The target is a cobalamin B12-binding domain-containing protein from Desulfobacula sp.

Target sequence: MSKESLIKQARQAVIDGDEEAAEAVAKMVIAEGINPVEIINEALTPAMTEVGDGFANEEISLPGVLIAADAMTKAIEILEPHISADEVPENMGTVVIGTIEGDIHDIGKRIVATMLRVYGFEVHDLGRDVPIDVFVEKVKELKPDIVGTSS

Starting nanobody sequence, numbered sequentially along the chain: EVQLVESGGGVVQPGRSLRLSCAASGFTIRISAMHWVRQAPGKGLEWIGNIARSGFKNYNPSLKSLVTISRDDSTNTLYLQMNSLRAEDTAIYYCARNPGYIVTVGDPDGLDYWGKGTLVTVSS

Backbone model:
Amino acid sequence: MSKESLIKQARQAVIDGDEEAAEAVAKMVIAEGINPVEIINEALTPAMTEVGDGFANEEISLPGVLIAADAMTKAIEILEPHISADEVPENMGTVVIGTIEGDIHDIGKRIVATMLRVYGFEVHDLGRDVPIDVFVEKVKELKPDIVGTSS
Amino acid sequence: EVQLVESGGGVVQPGRSLRLSCAASGFTIRISAMHWVRQAPGKGLEWIGNIARSGFKNYNPSLKSLVTISRDDSTNTLYLQMNSLRAEDTAIYYCARNPGYIVTVGDPDGLDYWGKGTLVTVSS
Repeated sequence: MSKESLIKQARQAVIDGDEEAAEAVAKMVIAEGINPVEIINEALTPAMTEVGDGFANEEISLPGVLIAADAMTKAIEILEPHISADEVPENMGTVVIGTIEGDIHDIGKRIVATMLRVYGFEVHDLGRDVPIDVFVEKVKELKPDIVGTSS
Repeated sequence: EVQLVESGGGVVQPGRSLRLSCAASGFTIRISAMHWVRQAPGKGLEWIGNIARSGFKNYNPSLKSLVTISRDDSTNTLYLQMNSLRAEDTAIYYCARNPGYIVTVGDPDGLDYWGKGTLVTVSS
């Protein structure tokens, strides 16, 4: 199985939200000795960016984004452990995200966190119903590039 | 195969320090956020803290003054330094891997791979 064929299969698995296909192609990448970083950069990230653009343009539904993210997560879980320590990409910056005390709705936070991660940010998720003072103290401690809340 | 093996537990006197290790195999530890969690006898899981891919560390506020998490990428090993140990620090200490790509803070539920744990007993 060629690298180019595996890139196409990986991209399509993410776009379709097909976790089984994503798992299968990731395992083949490892079995073929292909560099996981190349697959992440050339297939997975571009595919998820395409999904994100489709969501922004109202071409892809919210559930469609979530199942694409699930497929990407499955592939990454298999690929990333085989990345050597010296090849780990630098992040674009850091993000603290959570929902504010009194707000237990979590789905918008999950979408935003997922898309920020796809764009290369290190996302720290404080969870839901976060007391304001806890949130403020975490921001002071982490000094993130981006702070995200949803309601 | 992902494996996490904790070591360094044992019996220690109150007021002393102890360093726990977690040897990882089957994945590159630097890629994942890694967590320390403990369970005292008869109690539920208590999240201690984590270290993110970047090296940033999050701690349980109640334990922050007592613990330091570190990682040695060259040996694929996670560490927990504990100082000024007290009897209430008696617990089984686990290292665990953060699932997916978002660093969870404060919640030990949903961590995907766990070590078997190492027992720390703080006793005079």

All structures and binding effects described here are computed predictions, not experimental measurements.

What happens when the binder's CDR1 receives T28W and I31N? The pair is expected to reduce affinity, so the start remains the parent sequence. Thr28 hydrogen-bonds to the backbone of target Ile83, while Ile31 rests against target Glu80, Ile83 and Val88. The variant cannot be placed reliably, but tryptophan lacks threonine's hydroxyl, and polar asparagine may suit that largely nonpolar patch poorly.

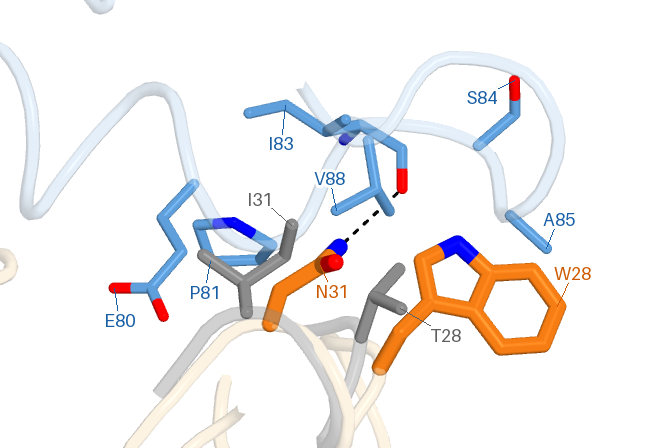
T28W and I31N near target Glu80, Ile83, Ala85 and Val88, with old side chains gray, new ones orange and target residues blue. The close-ups each come from a single predicted structure, whose polar contacts are dashed; the description keeps to bonds found in a majority of the models.

How does F56I in CDR2 fare? This mutation is expected to enhance affinity and enters the parent sequence. Phe56 lies against target His124, Glu141 and Leu142. Isoleucine keeps the histidine and leucine contacts and trades Glu141 for target Thr94, suggesting that a smaller aliphatic group fits better between the target's strands and helix.

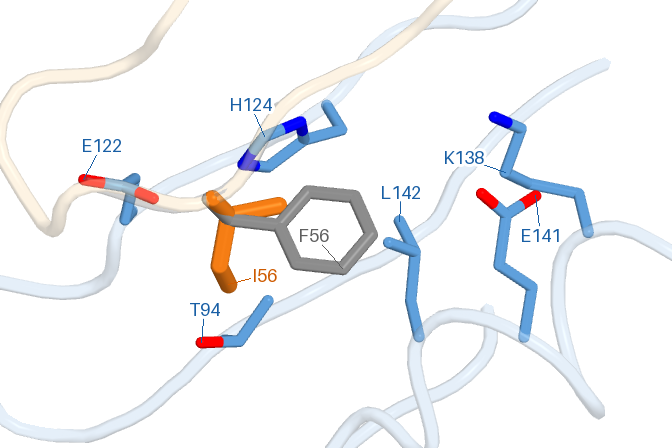
F56I among target Thr94, His124, Glu141 and Leu142.

What about A52M in CDR2 with T104K in CDR3? This step is expected to reduce affinity sharply and is dropped. Ala52 only grazes target Glu122 and His124, as Thr104 does target Asp125. Longer side chains may lack room beside this target strand, though the variant gives no dependable structure to check.

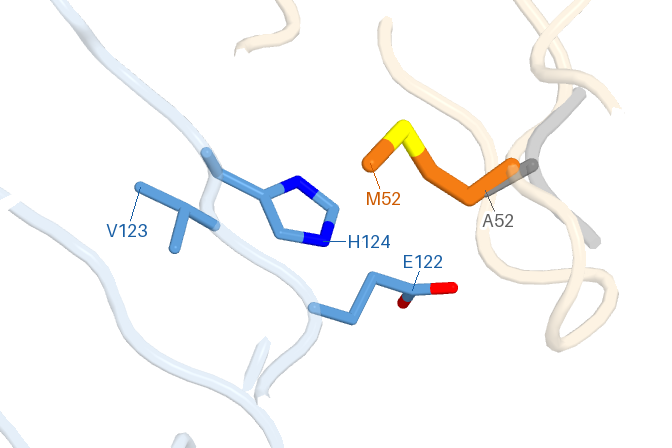
A52M beside target Glu122, Val123 and His124.

Where do S54N in CDR2 and Y101Q in CDR3 lead? They are expected to reduce affinity greatly, so the parent sequence stands. Ser54 hydrogen-bonds to target Glu122 through both backbone and side chain. Tyr101 bonds to target Thr73 and Arg117 and leans on Ile76 and Thr114. The new amides might not reproduce that geometry, but their placement is uncertain.

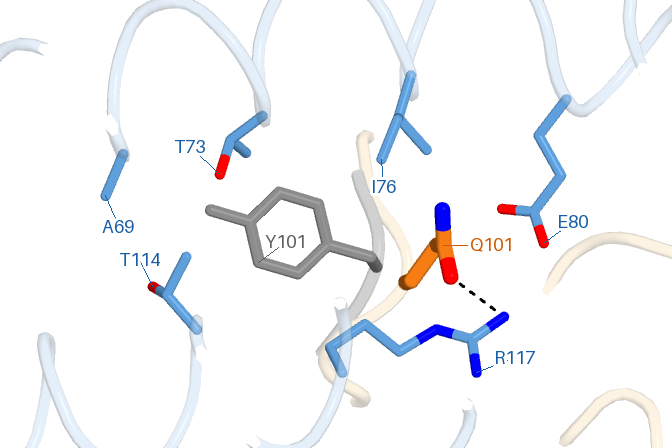
Y101Q with target Thr73, Ile76, Thr114 and Arg117.

What follows from the adjacent CDR2 mutations K57N and N58T? A large reduction in affinity is expected, and neither is kept. Lys57 merely brushes target Glu141 and Leu142, whereas Asn58 hydrogen-bonds to target His124 and Lys138. No trustworthy complex emerges, but threonine may be too short to maintain those bonds.

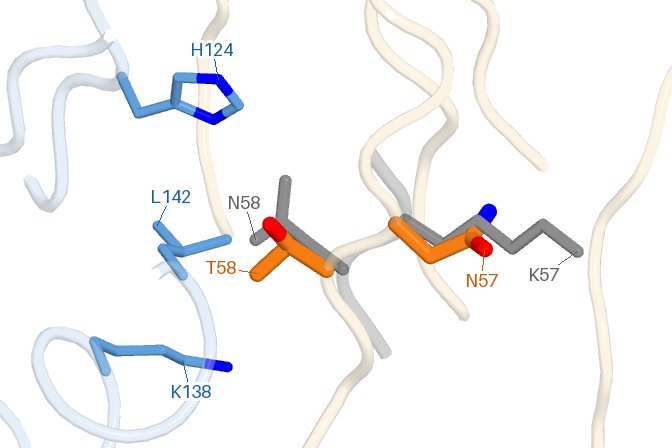
K57N and N58T near target His124, Lys138 and Leu142.

How does the binder respond to A52R and Y101P? Together they are expected to reduce affinity steeply and are discarded. Arginine could in principle pair with target Glu122, yet it needs much more space than alanine. Proline removes the hydroxyl that bonds to target Thr73 and constrains the CDR3 backbone. With the binding arrangement unresolved, crowding and loop distortion both remain possible.

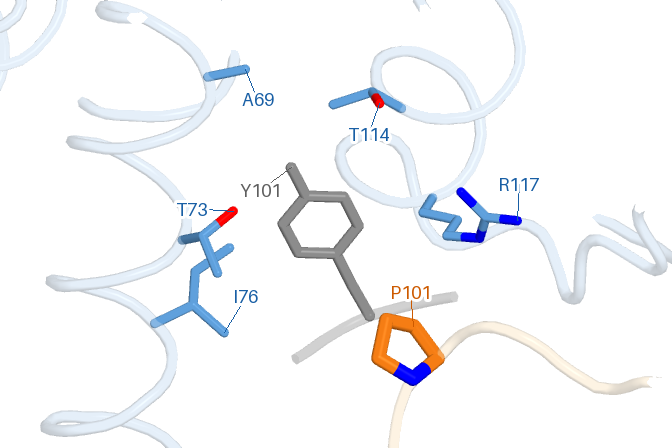
Y101P beside target Thr73, Ile76 and Arg117.

What do T28S in CDR1 and V105E in CDR3 do? They are expected to reduce affinity substantially, leaving the parent sequence unchanged. Serine retains a hydroxyl, making it the milder change chemically. Val105 shares a backbone hydrogen bond with target Asp125 and touches Leu126, so glutamate here could be repelled by the aspartate. The variant's position is too uncertain to confirm this.

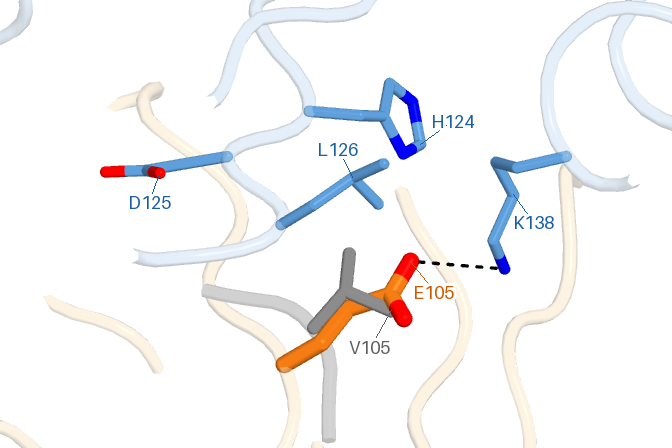
V105E near target His124, Asp125 and Leu126.

And I56L in CDR2 combined with G110E in CDR3? This step is expected to enhance affinity, and both mutations are carried forward. Leu56 stays against target Thr94 and Leu142 but gives up His124. Binder position 110 makes no lasting target contact as either glycine or glutamate, so the contacts do not explain the gain.

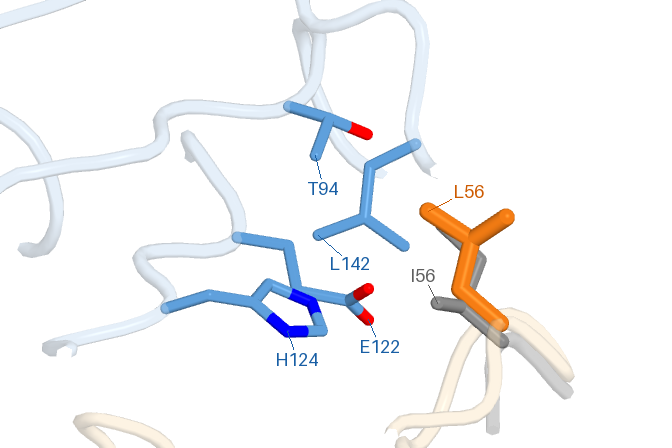
I56L among target Thr94, His124 and Leu142.

What comes of L56Y with V105R? Affinity is expected to be much reduced, and the pair is set aside. Tyr56 leaves target Thr94 but touches His124, Lys138 and Leu142 and hydrogen-bonds to Glu141. Arg105 retains target Leu126 while losing the backbone bond to Asp125, and binder Arg53 parts from target Val88. The tyrosine's new contacts apparently cannot offset these losses, although either mutation could be responsible.

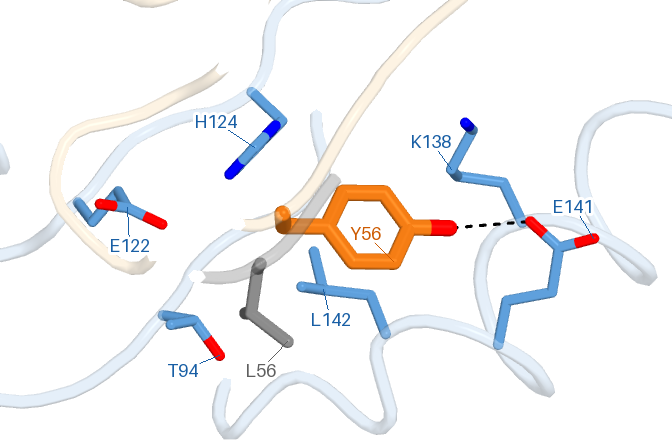
L56Y with target Thr94, His124, Lys138, Glu141 and Leu142.

How do Y101N and T104S in CDR3 compare with the parent sequence? They are expected to enhance affinity, and both are adopted. Asn101 gives up tyrosine's contacts with target Thr73 and Ile76, yet still lies against target Arg117 and bonds to it through the binder backbone. Ser104, like threonine, only skims target Asp125. The aromatic ring thus seems dispensable, but no new contact explains the improvement, and neither mutation can be credited alone.

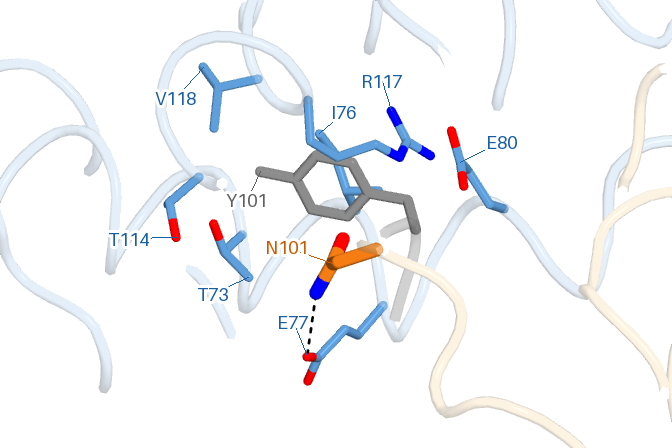
Y101N near target Thr73, Ile76 and Arg117.

What if lysines enter CDR2 and CDR3 through S54K and V103K? The step is expected to reduce affinity severely and is not retained. Ser54 bonds to target Glu122, while Val103 pairs its backbone with target Val123 and Asp125 and rests on His124. Nearby acids might attract lysine, but its length may disrupt these close-range bonds. No reliable arrangement is available to test that idea.

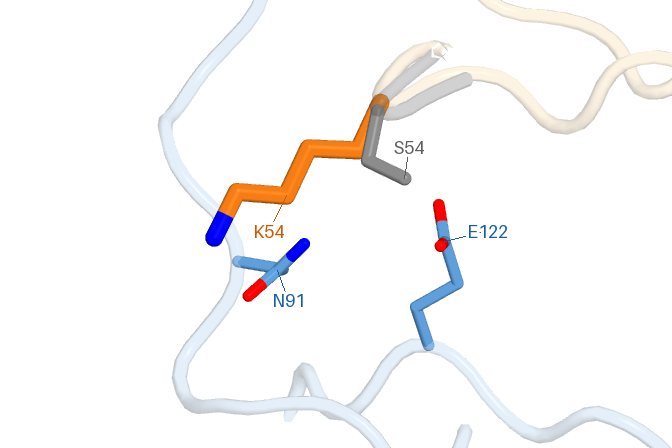
S54K near target Asn91 and Glu122, with the variant laid onto the parent sequence's pose.

What is the effect of I102V and V103Y in CDR3? A large reduction in affinity is expected, so the parent sequence holds. The shorter Val102 keeps target Arg117 and Val123 but no longer reaches Ala113. Tyr103 preserves the backbone pairing and adds contact with target Glu122, while binder Leu56 loses target Thr94. Too little bulk at one position, too much at the next, or both may spoil the fit.

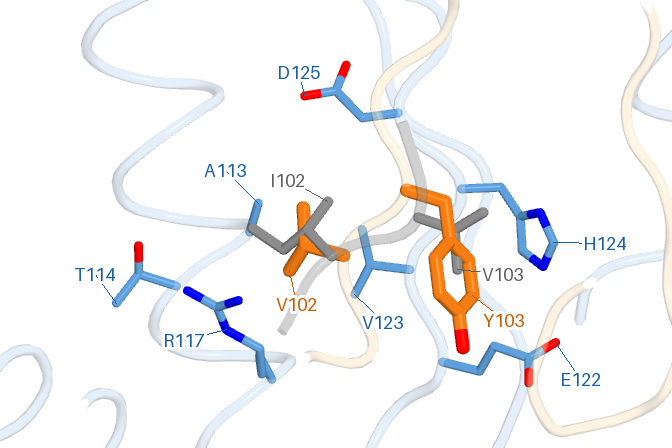
I102V and V103Y with target Ala113, Arg117 and Glu122 through Asp125.

How about L56I together with V105I? Affinity is expected to stay about the same, and the parent sequence is kept. Ile56 exchanges target Thr94 for His124 while holding Leu142. Ile105 maintains valine's contacts, including the backbone bond to target Asp125, and also reaches His124. Both sites appear to tolerate modest aliphatic changes.

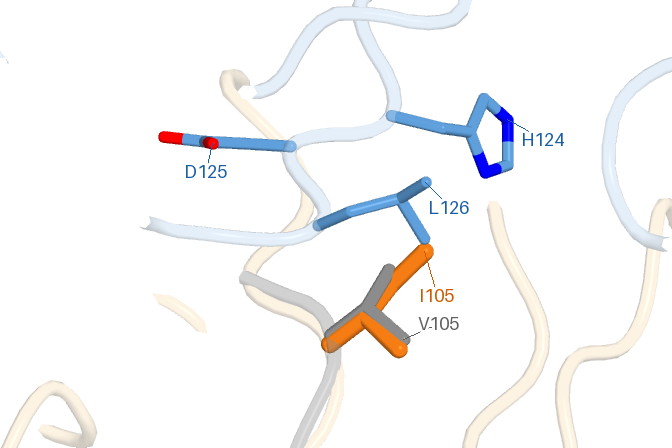
V105I beside target His124, Asp125 and Leu126.

What does L56I do alone? It is expected to leave affinity essentially unchanged and is not adopted. Isoleucine touches target His124 as well as Thr94 and Leu142, with no evident benefit. This tie hints that G110E contributed to the earlier gain alongside I56L, although CDR3 has changed since that step.

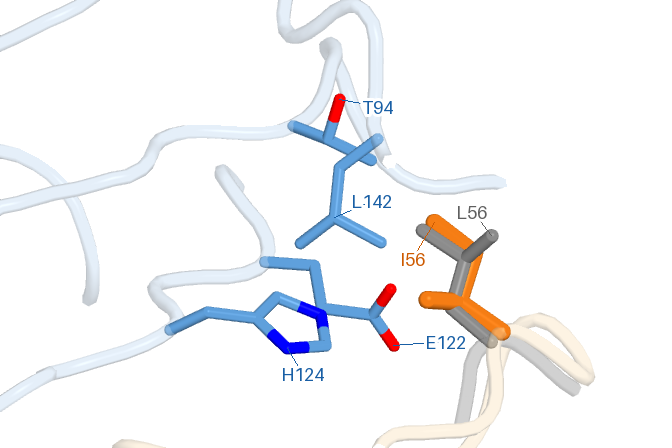
L56I among target Thr94, His124 and Leu142.

What results from T28I in CDR1? This mutation is expected to reduce affinity and is left out. Ile28 keeps a backbone bond to target Pro81 and contact with Ala85, and it adds Ser84. Binder Pro99 also meets target Glu77. However, isoleucine has no hydroxyl to bond with the backbone of target Ile83, a loss that probably outweighs the added contacts.

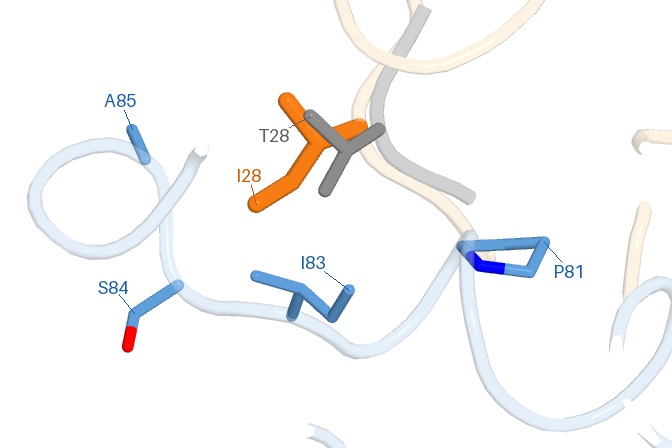
T28I near target Pro81, Ile83, Ser84 and Ala85.

The best design overall carries F56L, Y101N, T104S and G110E, which together are expected to enhance affinity greatly over the start. Its interface is predicted with confidence.

Final sequence: EVQLVESGGGVVQPGRSLRLSCAASGFTIRISAMHWVRQAPGKGLEWIGNIARSGLKNYNPSLKSLVTISRDDSTNTLYLQMNSLRAEDTAIYYCARNPGNIVSVGDPDELDYWGKGTLVTVSS

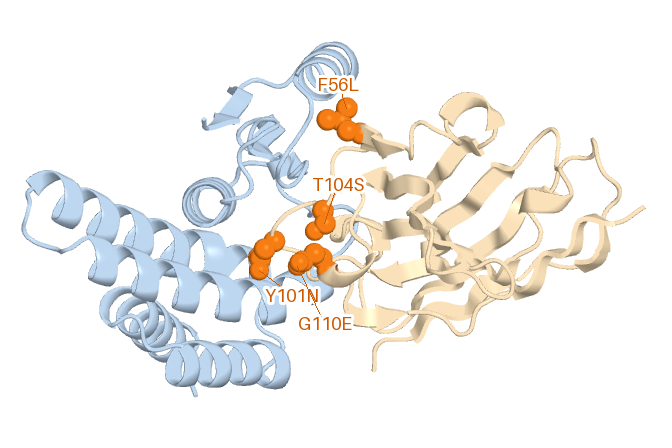
The final complex, with the target pale blue, the binder pale orange and side chains that differ from the start as orange spheres.

Against this target, the predictions favor a CDR3 whose positions 103 and 105 pair backbone to backbone with target Val123 and Asp125. Branched aliphatic side chains suit this stretch of the binder: isoleucine at 102, valine at 103, and valine or isoleucine at 105. Binder position 101 can meet target Arg117 with asparagine, favored together with Ser104, and binder Glu110 may help without a steady contact.

In CDR2, they favor leucine or isoleucine over phenylalanine at 56, facing target Thr94 and Leu142, with binder Ser54 and Asn58 supplying hydrogen bonds. In CDR1, they favor threonine at 28 and keeping nonpolar Ile31. The salt bridges from binder Arg53 to target Glu80 and from binder Lys64 to target Glu141 persist, though no step tests them.

The predictions argue against removing the hydroxyl at binder position 28. More tentatively, since these mutations come in pairs, they disfavor longer side chains at 52 and 54, threonine at 58, proline at 101, tyrosine at 103, and charge at 103 or 105.